# Fitting a minibinder to the helices of MobC

The site on MobC, a bacterial plasmid mobilization relaxosome protein, is a long nonpolar strip of helix bordered by charged side chains. A binder must cover its leucines, isoleucines and methionines while accommodating that polar rim. All structures and binding changes here come from computer prediction, without laboratory measurement.

Target sequence: MRKRNVHIQFWLDKKEAEVFQKKVKRSGLSREAYLRHLVNGLEPQDAPPPDYYAMMRELHGIGNNLNQIAVKAHTLNVLDVQRYDEACRKIDTAVKKITEAVILPRPME

Starting binder, with 69 residues and two helices: SSEEMSEEERQERLRRLFKAYLPLFKAINRVFEILRESEEIDEEELDKSQSVFEEVFKAFLELFDEIEQ

Each trial makes one replacement in the baseline, the best binder so far.

## Trial 1: Glu40Gly

Q: What follows from Glu40Gly, in the loop between the binder's helices?

A: The design is predicted to bind better and becomes the baseline. Glu40 only grazes target Leu76, and glycine makes no lasting contact. Binder Arg13 gains target Asp46, while losses include the salt bridge from binder Asp42 to target Lys72. The contacts leave the gain unexplained, though glycine's flexibility may ease the turn.

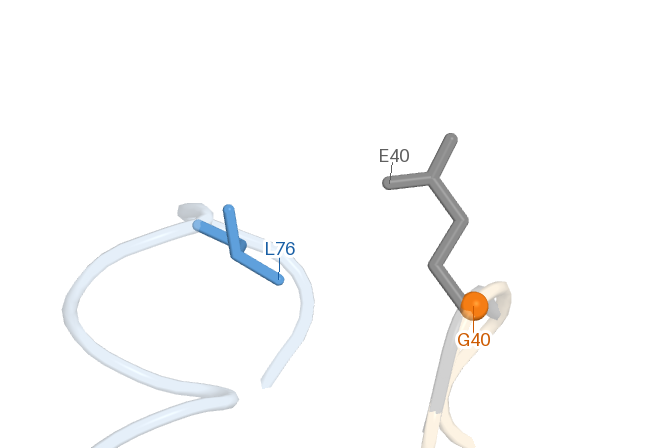
Glu40Gly near target Leu76, with the old residue gray, the new orange and the target blue. Only one of the repeated predictions is pictured each time, with dashes for its possible hydrogen bonds; the text counts only contacts that most of the models share.

## Trial 2: Ile41Val

Q: How does Ile41Val fare in the same loop?

A: Predicted binding is about the same, so the baseline stays. Isoleucine rests against target Ile69, which the shorter valine hardly reaches. The returning salt bridge between binder Asp42 and target Lys72 may compensate.

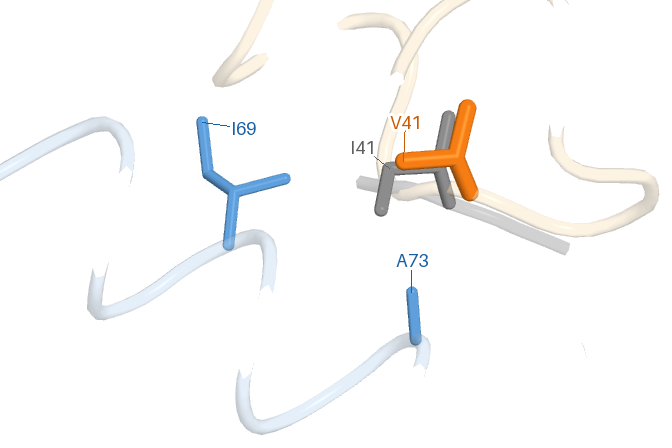
Ile41Val with target Ile69 and Ala73.

## Trial 3: Arg16Lys

Q: What does Arg16Lys do in the first helix?

A: The modelled interface holds steady, and arginine stays. Lysine loses hydrogen bonds to target Gln45 and the Ala101 backbone, suggesting that they add little. Both side chains put a positive charge near target Arg106.

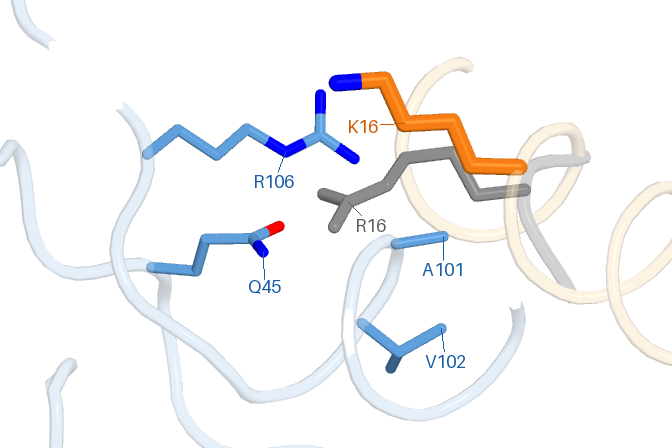
Arg16Lys with target Gln45, Ala101, Val102 and Arg106.

## Trial 4: Phe53Ile

Q: What happens with Phe53Ile in the second helix?

A: This design is expected to be a weaker binder and is dropped. Both residues contact target Leu59 and Ile62, but binder Tyr21 and Phe25 lose target Met55, and binder Leu24 loses target Val95. The ring may support the neighboring helix in a way that smaller, branched isoleucine cannot.

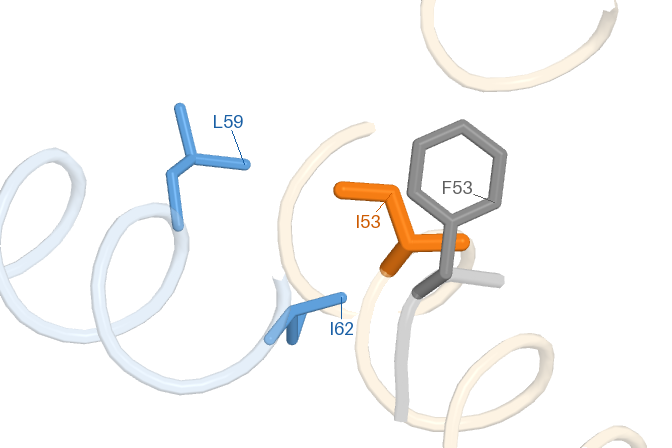
Phe53Ile with target Leu59 and Ile62.

## Trial 5: Glu39Ser

Q: Does removing a loop charge with Glu39Ser matter?

A: Expected binding hardly moves, and the baseline stands. Either residue merely brushes target Val78, so the charge seems dispensable. Binder Ile41 also loses target Ile69.

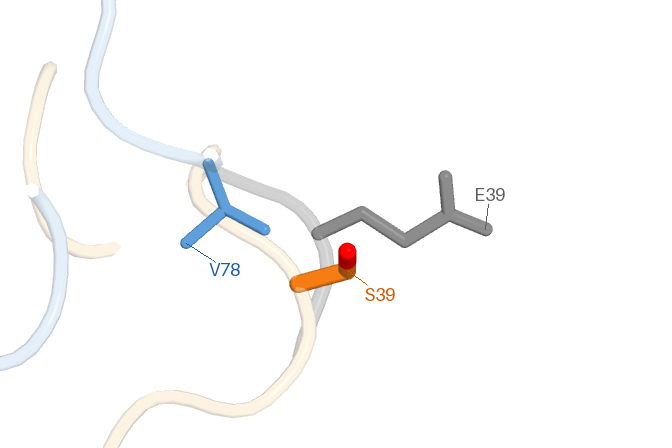
Glu39Ser beside target Val78.

## Trial 6: Val31Glu

Q: What comes of placing an acid in the first helix with Val31Glu?

A: The design is predicted to bind about as well, and valine is kept. Valine lies against target Leu66 and Tyr84, whereas glutamate contacts target Ile91 and Tyr84, hydrogen bonding to the latter. That bond may offset the cost of a charge among nonpolar neighbors.

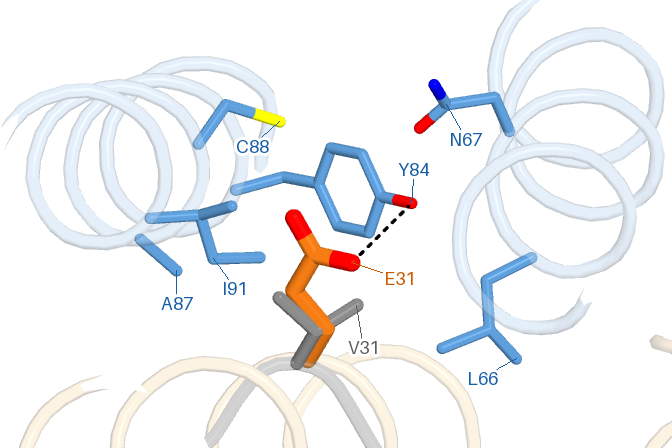
Val31Glu with target Leu66, Tyr84, Ile91 and their neighbors.

## Trial 7: Leu35Met

Q: How does Leu35Met fare near the end of the first helix?

A: The modelled interface deteriorates sharply, so leucine stays. Both residues touch target Leu66, Ile69, Ala70 and Tyr84, but binder Ile34 loses its packing against target Tyr84, as does binder Ser38 against target Val78. Leucine's compact branch may seat this stretch better than a longer, flexible chain.

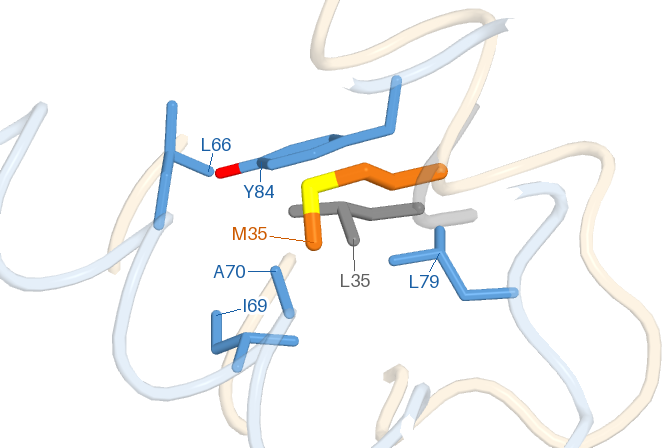
Leu35Met among target Leu66, Ile69, Ala70, Leu79 and Tyr84.

## Trial 8: Glu9Asp

Q: What does Glu9Asp change early in the first helix?

A: Predicted binding is similar, leaving the baseline in place. The shorter acid loses the salt bridge to target Arg26 and finds no stable partner. Water competes for exposed charges, which may make this pair worth little.

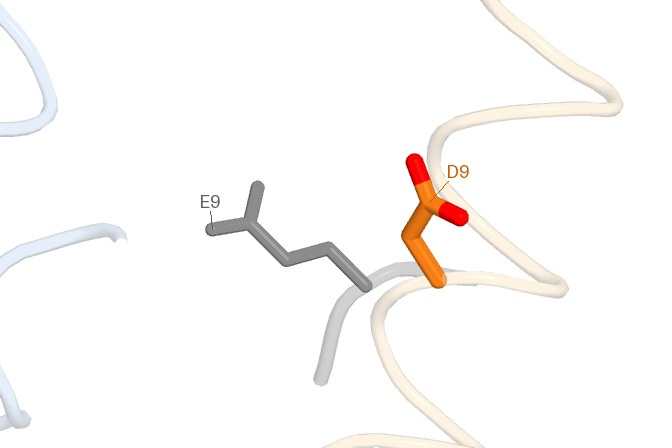
Glu9Asp, with the old binder overlaid on the new pose.

## Trial 9: Tyr21Met

Q: What results from Tyr21Met, midway along the first helix?

A: The design is expected to be a stronger binder, and Met21 joins Gly40 in the baseline. Tyrosine contacts target Met55, Met56, Leu59 and Ile98, whereas methionine contacts Tyr52 and Ile98. Binder Leu14 and Leu17 now reach target Pro49, and target Met55 trades binder Phe25 for Val56. Removing the rigid ring may let the helices settle more favorably.

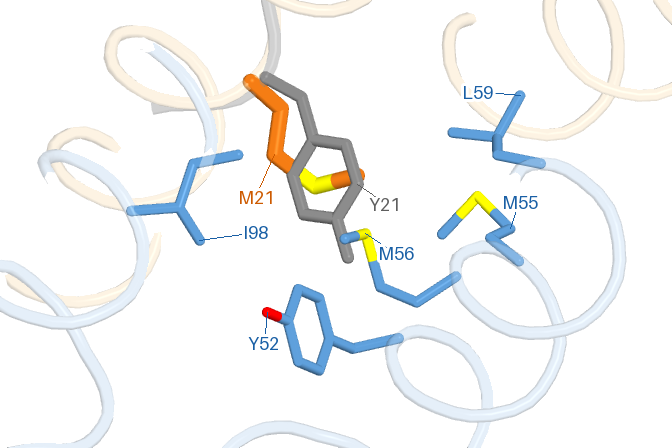
Tyr21Met with target Tyr52, Met55, Met56, Leu59 and Ile98.

## Trial 10: Phe32Leu

Q: What is the effect of Phe32Leu in the first helix?

A: The modelled interface is comparable, and phenylalanine remains. Leucine keeps target Leu66 but loses Ile62, while binder Phe53 loses target Leu59 and Ile62. This suggests that Phe53's value lies partly outside those direct contacts.

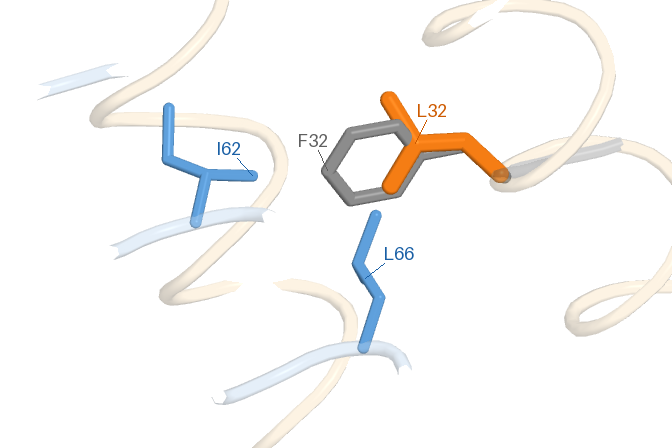
Phe32Leu with target Ile62 and Leu66.

## Trial 11: Arg15Glu

Q: Does reversing a first-helix charge with Arg15Glu matter?

A: It makes little difference to predicted binding and is not kept. Neither residue holds a contact with the target, which probably explains the tolerance. Binder Met21 gains target Met55 without evident benefit.

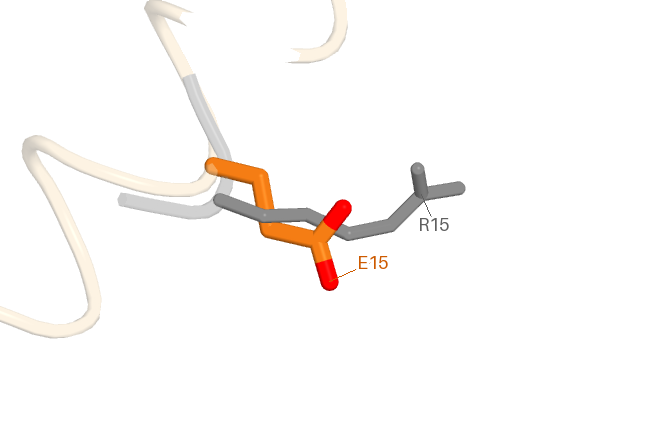
Arg15Glu, with no target residue near enough to draw.

## Trial 12: Phe60Tyr

Q: How does adding a hydroxyl with Phe60Tyr play out in the second helix?

A: Expected binding stays level, and the baseline is retained. Phenylalanine sits against target Met55, which tyrosine only skims. New contacts from binder Phe18 to that methionine and binder Arg13 to target Gln45 may make up the difference.

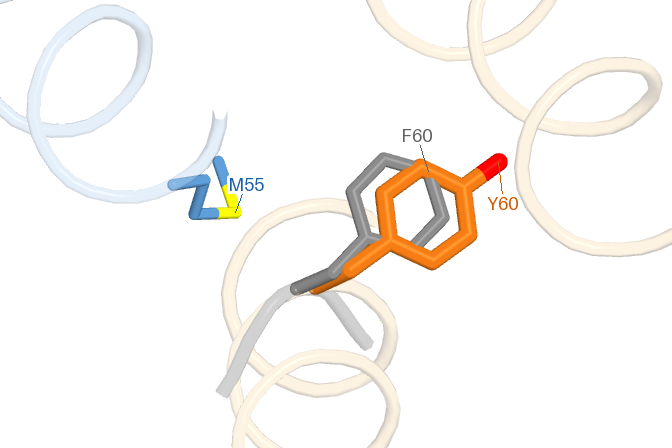
Phe60Tyr beside target Met55.

## Trial 13: Leu14Asn

Q: What happens when Leu14Asn makes a first-helix position polar?

A: The design is predicted to bind much as before, so leucine stays. Asparagine largely gives up leucine's contact with target Pro49. Binder Arg13 may fill in, reaching target Pro48 and Pro49 and moving its hydrogen bond from target Gln45 to the Ala47 backbone.

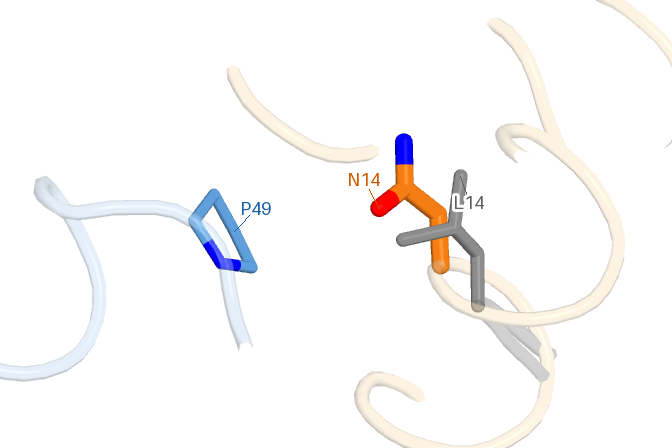
Leu14Asn beside target Pro49.

## Trial 14: Ser49Phe

Q: What does the bulk of Ser49Phe do in the second helix?

A: Modelled binding is essentially unchanged, and serine is kept. Serine grazes target Ile62, Asn65 and Leu66, while the ring rests on Asn65 and Ile69. Binder Leu46 loses target Ile69, so one contact may simply displace another.

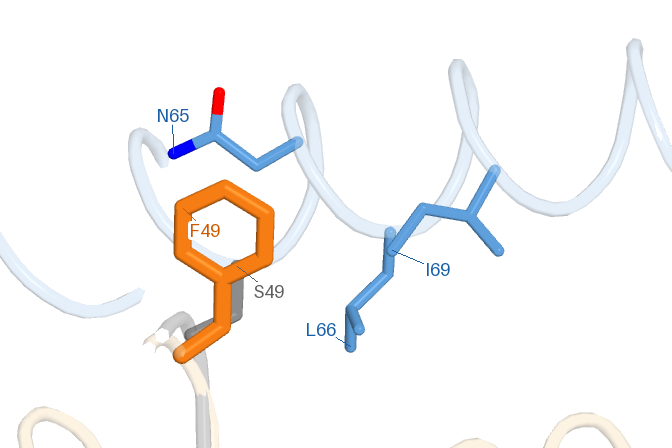
Ser49Phe with target Asn65, Leu66 and Ile69.

## Trial 15: Glu37Asp

Q: How does Glu37Asp fare at the end of the first helix?

A: No clear change in binding is predicted, and the baseline holds. Aspartate loses glutamate's salt bridge to target Arg83, suggesting that this rim pairing contributes little.

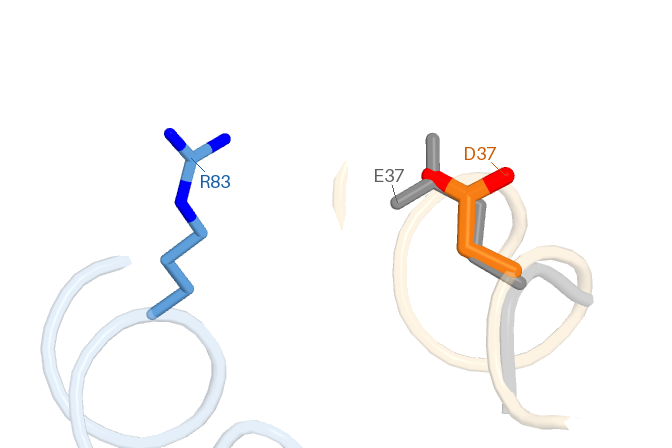
Glu37Asp near target Arg83.

## Trial 16: Glu45Met

Q: What follows from Glu45Met, early in the second helix?

A: This is expected to be a similar binder and is not carried forward. Methionine keeps glutamate's contact with target Ile69 and adds Asn65 and Gln68. Binder Ile41 loses target Ile69, perhaps cancelling any gain.

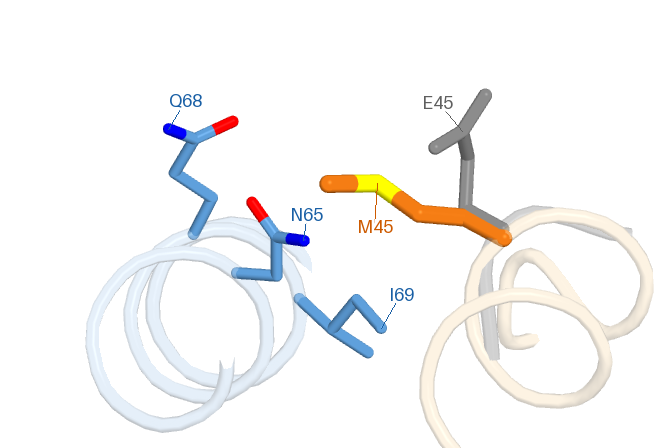
Glu45Met with target Asn65, Gln68 and Ile69.

## Glu40Gly + Tyr21Met

The best design carries Glu40Gly + Tyr21Met. It is predicted to bind far better than the start, and its interface is modelled with confidence.

Final sequence: SSEEMSEEERQERLRRLFKAMLPLFKAINRVFEILRESEGIDEEELDKSQSVFEEVFKAFLELFDEIEQ

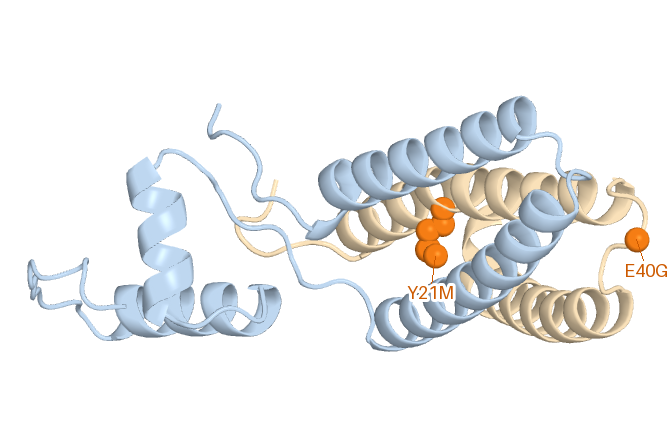
The final complex, with MobC pale blue, the binder pale orange and the replacements as orange spheres.

The predictions favor a continuous nonpolar face. Binder Leu17, Met21 and Leu24 cover the target patch around Tyr52 and Ile98, while binder Phe25, Ile28, Phe53 and Val56 gather around target Leu59. Binder Val31, Phe32 and Leu35 meet target Leu66.

Within that face, shape appears to matter. Among the residues tried, the predictions prefer flexible methionine at binder position 21, aromatic phenylalanine at 53 and especially leucine at 35, along with glycine at loop position 40. The salt bridges from binder Glu9 and Glu37 each look dispensable, and larger nonpolar groups at 45 or 49 bring no predicted gain. The replacements to avoid are Leu35Met and Phe53Ile, which keep their own target partners in the models but disturb the packing of other binder residues.